The target is an OB domain-containing protein from Frigoribacterium.

Target sequence (residues cited without a prefix): MKNTITTITGTVTTVPTLTTARLVEFVVVDDRGAEFAVRAWSDVVTDAVRVGSTVTVSGTEGWVIPGRSWRREPSRTIVQAYSVDAEALLLAA

Starting antibody Fv (heavy chain H:, light chain L:, each numbered sequentially): VH: EVQLVESGGGLVQPGGSLRLSCAASGFGLSNPWMDWVRQAPGKGLEWVADVNPKTGRTIYNQRFKGRFTLSVDRSKNTLYLQMNSLRAEDTAVYYCARAGRIIFQMGYWGQGTLVTVSS VL: DIQMTQSPSSLSASVGDRVTITCKASQDVIGGLAWYQQKPGKAPKLLIYSGYHLATGVPSRFSGSGSGTDFTLTISSLQPEDFATYYCQQGDDDPWTFGQGTKVEIK

The two are predicted to dock like this:
């Protein structure tokens, strides 16, 4: 069995939420529509990470949360992240 | 080399207090969360508390209801567990551990310090 | 609190046997499942993190599997040095909780 480091880039689609005092969870959807349930230490998730942000996430893939096709819910791959880098939102001039 | 060395264990009477230390070397305490985990003789593992040494945020297992307090002295690279109002059921080996880069795992452990609460 | 229940509480097996230890959570664990080995008088040693990833230096005969509430640690060919107690641990919700342990004895 191998340790696999995964890097994904995508858009944050759920409000980053503290699930414990130290963990933040949110969903990222990449350009192919794949959904990732990201779990990260709260100290690596800055205020720039919000719904609509483009982020690059590095971490270890966990198991897949099954989708429910009758509810049109896609499967989500869990990513245990050690870094979350967000693009700054540029204001329209 | 990463090392965690616990000290401060010993024999104490019920109702007494004890302060455990965890001296870290080979890394600074600005890294990820640091934990205390205990194990009563012949029993399983029980998570006690952790602290983010960078932010000072602490999380306690509710079972200990303010009897135990974590603190960090970054200048000495040392984590402390203050234990008050000790009871016989607090008799255990107390381990200091460091969470790794990957969430929910404790990759580095000290060898533990024994606390015995007995008359 | 998420309660973790291991089965069996103890077992005896011969060198070379396939050993399976299960861990059942009282609610879904979606990412934070770890397995530890502890030998008498020693600190626990991390074996498996995030459900199935081997920790550094852990032999490939150890593997983790499962999802949701049901998880398994497998030792594919038991070795004499695998005599130990094994614990699962969840880190999805505070407080972190461990299974009660499974003692593996070599015949």
């Amino acid at each position: 069995m191998k340790n696999t480091i995964t890097t994904i880039t995508g858009t944050v689609t759920t409000v980053p939420t503290l699930t414990t005092a130290r963990l933040v969870e949110f969903v990222v959807v990449d350009d192919r529509g794949a959904e990732f349930a990201v779990r990260a230490w709260s100290d690596v998730v800055t205020d720039a990470v919000r719904v609509g942000s483009t982020v690059t996430v590095s971490g270890t893939e966990g198991w897949v949360i099954p989708g429910r096709s009758w509810r049109r819910e896609p499967s989500r791959t869990i990513v245990q992240a050690y870094s979350v880098d967000a693009e700054a939102l540029l204001l329209a001039a | 080399e990463v090392q965690l060395v616990e000290s401060g264990g010993g024999l104490v009477q019920p109702g007494g207090s004890l302060r455990l230390s965890c001296a870290a070397s080979g890394f600074g305490l600005s890294n990820p969360w640091m934990d205390w985990v205990r194990q009563a003789p012949g029993k399983g593992l029980e998570w006690v508390a952790d602290v983010n040494p960078k932010t000072g945020r602490t999380i306690y297992n509710q079972r200990f209801k303010g009897r135990f307090t974590l603190s960090v002295d970054r200048s000495k690279n040392t984590l402390y567990l203050q234990m008050n109002s000790l009871r016989a059921e607090d008799t255990a080996v107390y381990y200091c551990a460091r969470a790794g880069r990957i969430i929910f795992q404790m990759g580095y452990w000290g060898q533990g310090t024994l606390v015995t609460v007995s008359s | 609190d998420i309660q973790m229940t291991q089965s069996p509480s103890s077992l005896s097996a011969s060198v070379g046997d396939r050993v399976t230890i299960t861990c059942k959570a009282s609610q879904d664990v979606i990412g934070g499942l770890a397995w530890y080995q502890q030998k008498p008088g020693k600190a626990p040693k991390l074996l498996i993190y995030s459900g199935y990833h081997l920790a550094t230096g852990v032999p490939s005969r150890f593997s983790g599997s499962g999802s949701g509430t049901d998880f398994t640690l497998t030792i594919s060919s038991l070795q004499p040095e695998d005599f130990a107690t094994y614990y699962c641990q969840q880190g999805d919700d505070d407080p972190w909780t461990f299974g009660q342990g499974t003692k593996v004895e070599i015949k």

All structures and effects here are computed predictions, and none has been confirmed by experiment.

The first mutant pairs H:I102L and H:I103V in CDR-H3. H:Ile102 grazes Thr60 and Tyr82, and H:Ile103 grazes Trp41 and Gln80. Upon these mutations, the complex is predicted to form about as readily as with the starting design. H:Leu102 settles against Ile5, Thr60 and Tyr82, while H:Val103 only skims Trp41. The extra packing brings no net gain, and neither mutation is kept.

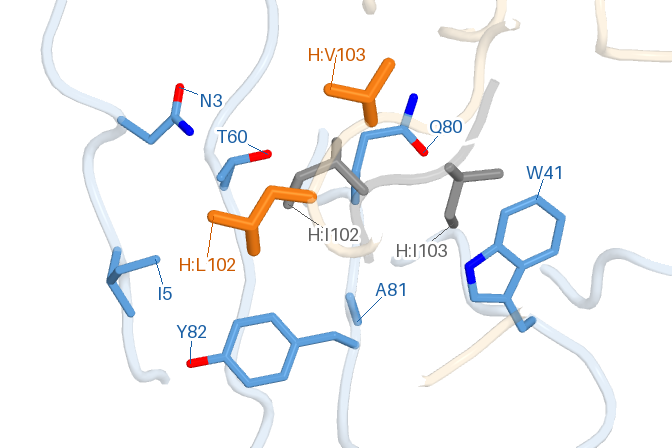
H:I102L and H:I103V near Ile5, Trp41, Thr60 and Tyr82, with old side chains gray, new ones orange and target residues blue. These views use one predicted model apiece and draw its polar contacts as dashes; the text follows the consensus of the predictions, so the two can differ.

H:I103V returns with L:G31L and L:Y49P. The backbone of L:Gly31 in CDR-L1 hydrogen-bonds to Gln80, and framework L:Tyr49 brushes Asn3 and Thr60. The predicted binding verdict is unfavorable, and no reliable binding mode emerges. Leucine may crowd the close backbone approach, or proline may distort the strand leading into CDR-L2, but the effects cannot be separated.

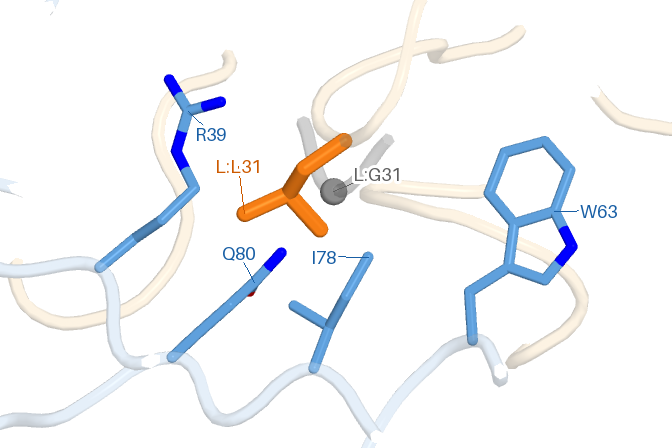
L:G31L near Arg39, Trp63, Ile78 and Gln80.

H:I102V shortens the side chain near Thr60 and Tyr82, and L:L54T alters a CDR-L2 residue whose backbone hydrogen-bonds to Asn3. Carrying both, the binder is predicted to bind like the starting design, which stays. H:Val102 has no lasting contact, and L:His53 now leans on Glu61. L:Thr54 retains the hydrogen bond, as suits an interaction made by the main chain.

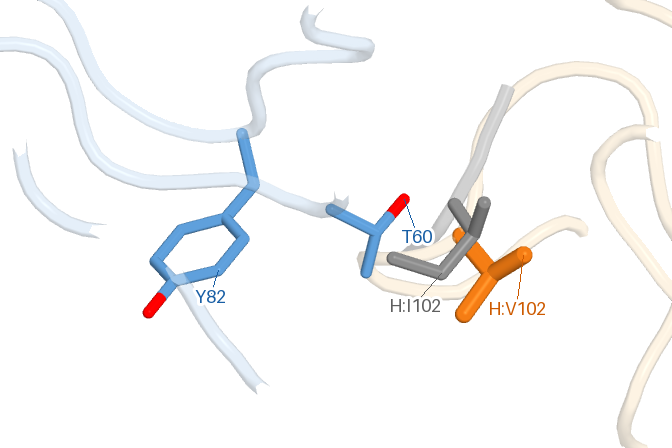
H:I102V near Thr60 and Tyr82.

L:D93T replaces a CDR-L3 aspartate that lightly touches Thr19 and Thr20. Set against the starting design, this mutant is indistinguishable in predicted binding and is dropped. The threonine still grazes Thr20, and H:Pro32 picks up Trp41. The charge at this peripheral position seems to matter little.

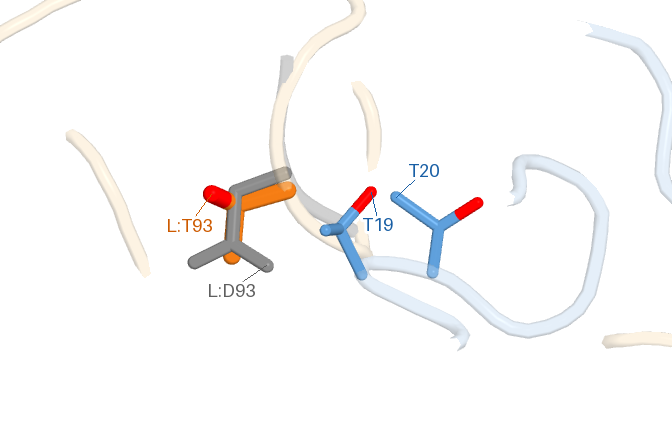
L:D93T near Thr19 and Thr20.

H:N52F, L:I30Y and L:W96L come together. H:Asn52 in CDR-H2 skims Asp43. L:Ile30 in CDR-L1 rests on Ile78 and makes a backbone hydrogen bond to Trp63, while L:Trp96 in CDR-L3 lies against Arg22. Upon these mutations, the complex is predicted to form less readily, and the binder finds no dependable placement. Losing an aromatic face against arginine is a plausible cause, though not an isolated one.

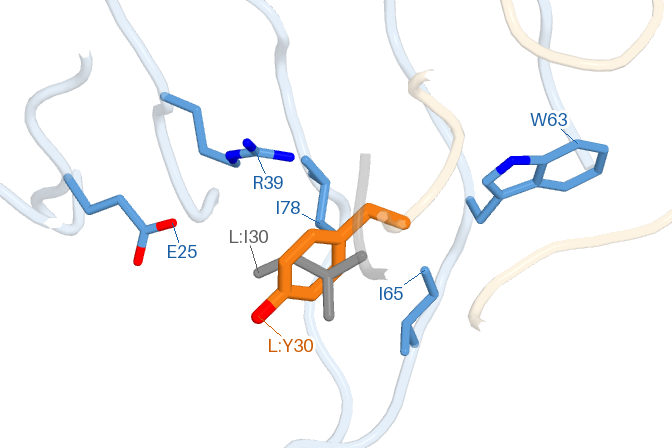
L:I30Y near Arg39, Trp63, Ile65 and Ile78.

H:N52F, again replacing the asparagine near Asp43, is combined with L:Y52F and L:D92E. L:Tyr52 in CDR-L2 rests on Trp63, and L:Asp92 in CDR-L3 forms a salt bridge with Arg39. The modelled binding verdict is favorable, making this the best design so far. H:Phe52 meets Trp41 and Asp43, L:Phe52 covers Gly62 and Trp63, and L:Glu92 keeps the salt bridge despite nearing the like-charged Glu25.

Asp43 also gains a hydrogen bond from H:Thr55 and a salt bridge from H:Arg57, while H:Ala99 leaves Trp41 and H:Phe104 leaves Arg39. Broader aromatic packing and new polar partners may explain the gain, which belongs to the three mutations jointly.

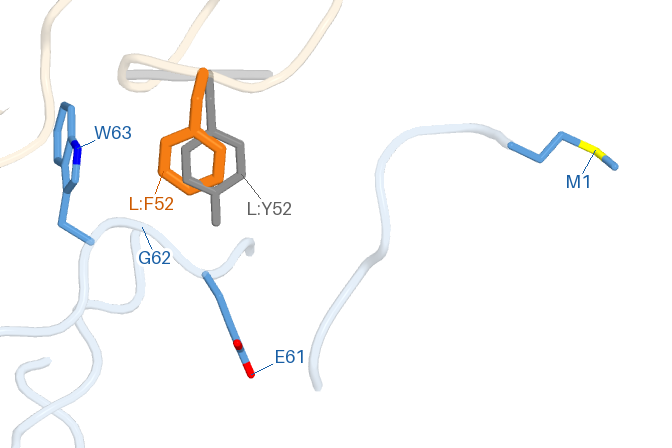
L:Y52F near Glu61, Gly62 and Trp63.

H:A99V enlarges a CDR-H3 alanine that now has no stable target contact. Carrying it, the binder is predicted to bind better than the best design so far, and the mutation is kept. Valine reaches Trp41, so its two extra methyl groups probably fill a gap beside the indole ring.

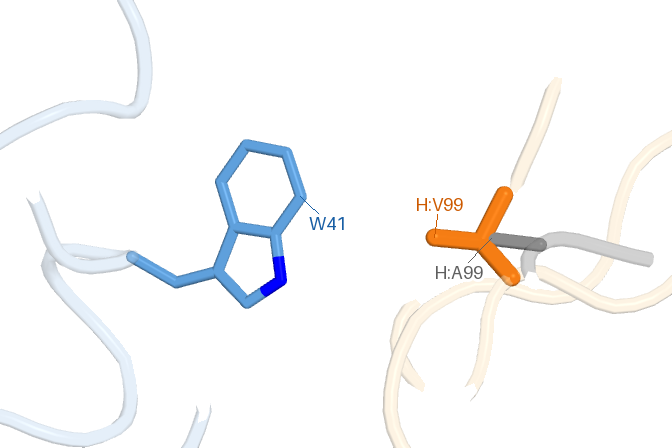
H:A99V near Trp41.

H:I103T changes an isoleucine that by now makes no consistent contact. Set against the best design so far, the mutant is superior in predicted binding and takes its place. Threonine makes no consistent contact either, so contacts do not explain the gain. A small, polar, β-branched residue may suit the loop's conformation.

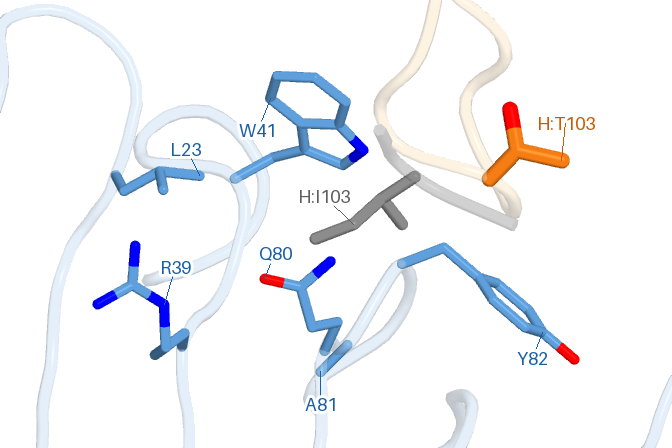
H:I103T near Leu23, Arg39, Trp41, Gln80 and Tyr82.

L:F52L removes the ring that covers Gly62 and Trp63. Upon this mutation, the complex is predicted to form as readily as before, and phenylalanine stays. Leucine touches the same two residues, suggesting that nonpolar bulk is enough here.

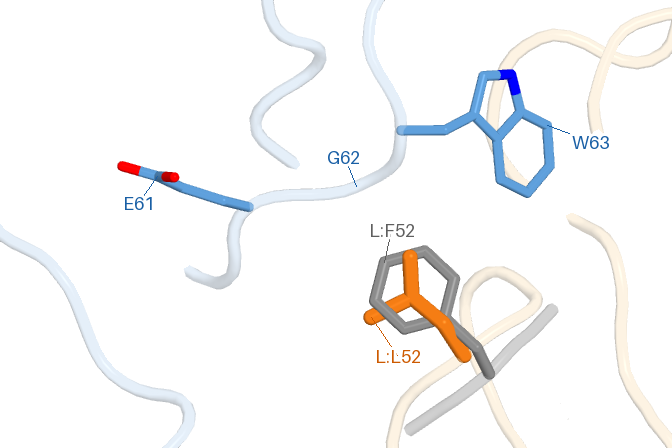
L:F52L near Glu61, Gly62 and Trp63.

L:Y49T shrinks the framework tyrosine, which now just brushes Thr60. The predicted binding verdict is neutral, so tyrosine is retained. Threonine grazes Asn3, and L:Phe52 slips off Gly62. The tyrosine ring apparently contributes little.

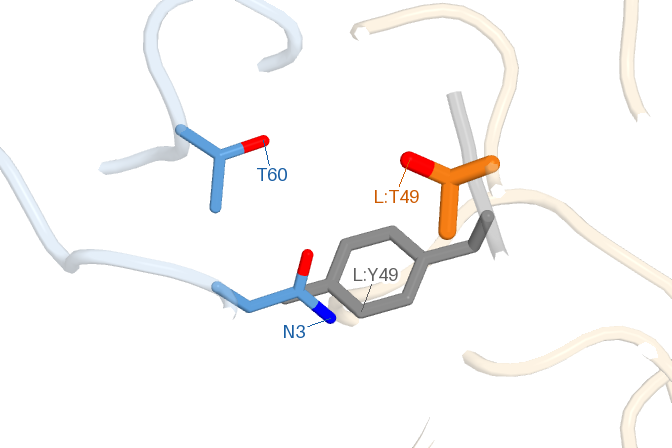
L:Y49T near Asn3 and Thr60.

H:T103L replaces the CDR-H3 threonine, which has no lasting partner on the target. Carrying it, the binder is predicted to bind far worse than the best design so far. Leucine only skims Asn3, but nearby H:Arg101 shifts to Tyr82. It gives up its backbone hydrogen bond and packing with Trp41 and its salt bridge with Asp43. H:Arg57 engages Ser42 and Asp43, apparently without compensating. Unlike isoleucine, valine and threonine, leucine lacks a β-branch, and it may reshape the loop that positions H:Arg101.

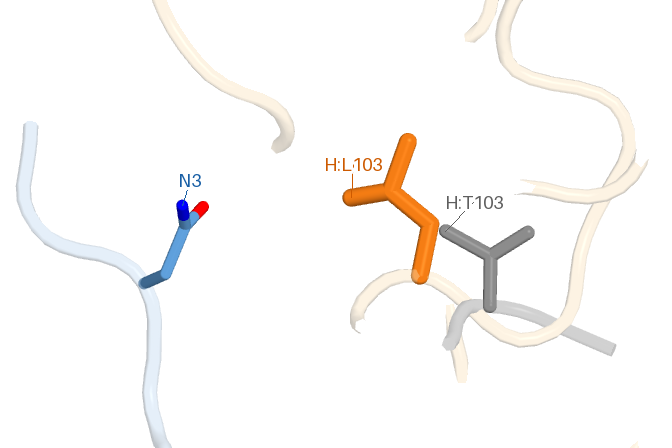
H:T103L near Asn3.

L:I30Y is tried again, now with L:D93G. L:Ile30 rests on Ile78, and L:Asp93 has no persistent contact. Against the best design so far, the mutant's predicted binding is superior, and both mutations are carried forward. L:Tyr30 spans Arg39 and Ile65, L:Val29 gains Trp63, and L:Gly93 has no steady partner. A ring suits both arginine and isoleucine neighbors, although glycine may help through loop flexibility. With H:N52F and L:I30Y now both accommodated, L:W96L becomes the likeliest cause of their earlier joint setback.

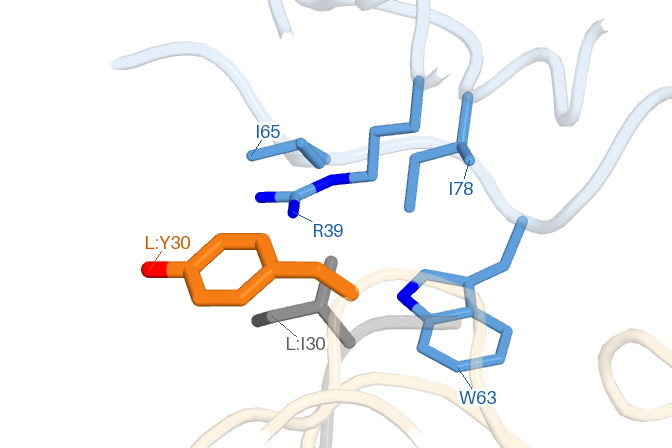
L:I30Y near Arg39, Trp63, Ile65 and Ile78.

H:G28T adds a side chain to a CDR-H1 glycine that does not engage the target. Upon this mutation, the complex is predicted to form just as readily, and glycine stays. Threonine also remains out of contact, which probably explains the indifference.

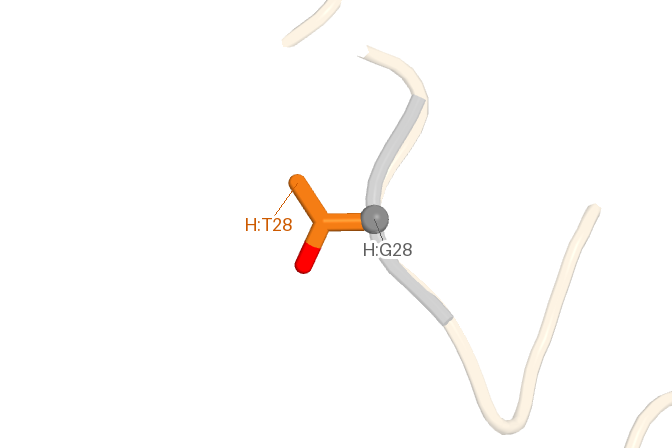
H:G28T, with no target residue close enough to draw.

H:P32G replaces a CDR-H1 proline that has no steady contact in this design. The computed binding verdict is unfavorable. Glycine makes no stable contact either; elsewhere H:Arg57 gains a hydrogen bond to the Ala21 backbone and L:Tyr30 loses Ile65. Proline may stiffen the loop next to H:Trp33, which lies against Arg22 and Trp41.

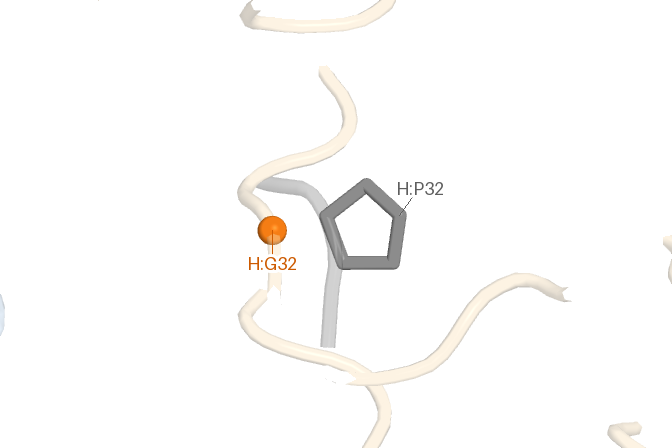
H:P32G, with no target residue close enough to draw.

H:R101L, L:D28T and L:Y30V are combined. H:Arg101 holds Trp41 and Asp43, L:Asp28 in CDR-L1 grazes Trp63, and L:Tyr30 spans Arg39 and Ile65. Carrying all three, the binder is predicted to bind far worse than the best design so far. H:Leu101 touches only Tyr82, L:Thr28 has no stable contact, and L:Val30 keeps only Arg39.

H:Val99 loses Trp41, H:Arg57 loses Ala21 and L:Val29 loses Trp63, while H:Phe52 gains Trp41 and H:Thr55 gains Asp43. No mutation is isolated, but this large drop, like that with H:T103L, coincides with losing the H:Arg101 contacts.

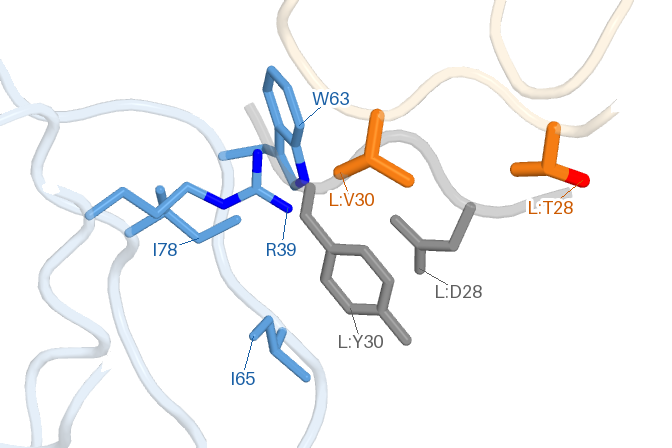
L:Y30V and L:D28T near Arg39, Trp63, Ile65 and Ile78.

L:Y49W enlarges the framework residue that brushes Asn3 and Thr60. Set against the best design so far, its predicted binding is inferior. Tryptophan presses on both residues, but L:Val29 loses Trp63 and L:Tyr30 loses Arg39. Since the smaller threonine is tolerated, the added bulk may nudge the light chain out of place.

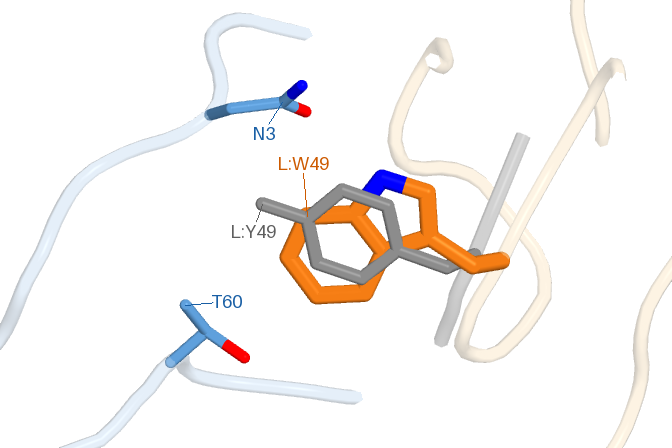
L:Y49W near Asn3 and Thr60.

H:R57T shortens a CDR-H2 arginine resting on Ala21, and H:G107A alters a CDR-H3 glycine with no regular contact. Upon these mutations, the complex is predicted to form about as readily, and neither is adopted. H:Thr57 just skims Ala21, and H:Ala107 stays clear of the target. The two CDR-L1 contacts lost with L:Y49W disappear here too, so their loss alone probably does not explain that mutant's decline.

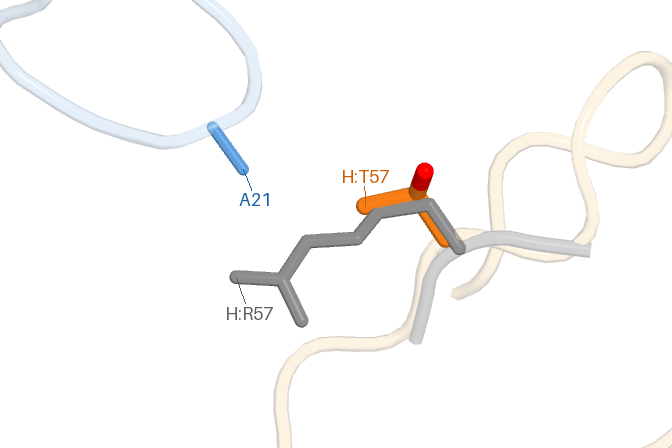
H:R57T near Ala21.

The overall best design carries H:N52F, H:A99V, H:I103T, L:I30Y, L:Y52F, L:D92E and L:D93G. It is predicted to bind far better than the start, with a confidently modelled interface.

Final sequence: VH: EVQLVESGGGLVQPGGSLRLSCAASGFGLSNPWMDWVRQAPGKGLEWVADVFPKTGRTIYNQRFKGRFTLSVDRSKNTLYLQMNSLRAEDTAVYYCARVGRITFQMGYWGQGTLVTVSS VL: DIQMTQSPSSLSASVGDRVTITCKASQDVYGGLAWYQQKPGKAPKLLIYSGFHLATGVPSRFSGSGSGTDFTLTISSLQPEDFATYYCQQGEGDPWTFGQGTKVEIK

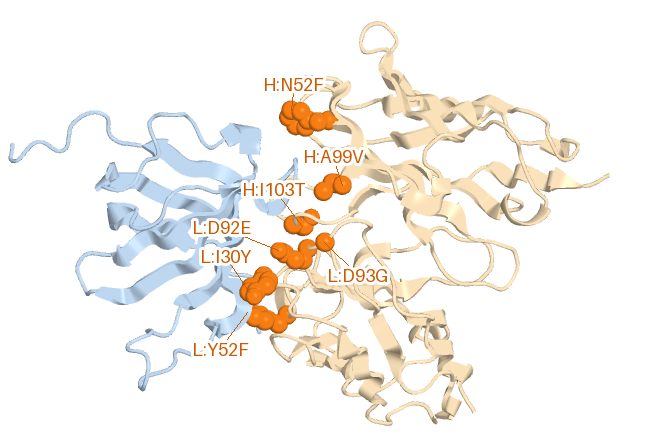
The final complex, with the target pale blue, the binder pale orange and side chains that differ from the start as orange spheres.

The predictions favor a binder that surrounds the target's two tryptophans and pairs its charges. Trp41 takes nonpolar packing from H:Trp33, H:Val99 and H:Phe104, while H:Arg101 holds it and forms a salt bridge with Asp43, beside H:Phe52. Trp63 takes L:Val29, framework L:Ser67 and L:Phe71, and a bulky nonpolar residue at L:52. Each of the two interface arginines is best served by an acid plus a ring: H:Asp50, L:Asp94, H:Trp33 and L:Trp96 for Arg22, and L:Glu92 and L:Tyr30 for Arg39. L:His53 and the L:54 backbone supply hydrogen bonds to Asn3.

Away from direct contacts, the predictions favor threonine at H:103 and proline at H:32, probably for loop shape. They disfavor leucine at H:103, glycine at H:32 and tryptophan at L:49. Combinations that replace H:Arg101, L:Trp96 or L:Gly31, or put proline at L:49, also call for caution. Extra packing at the rim offers little, especially when it unsettles the contacts around Trp41 and Asp43.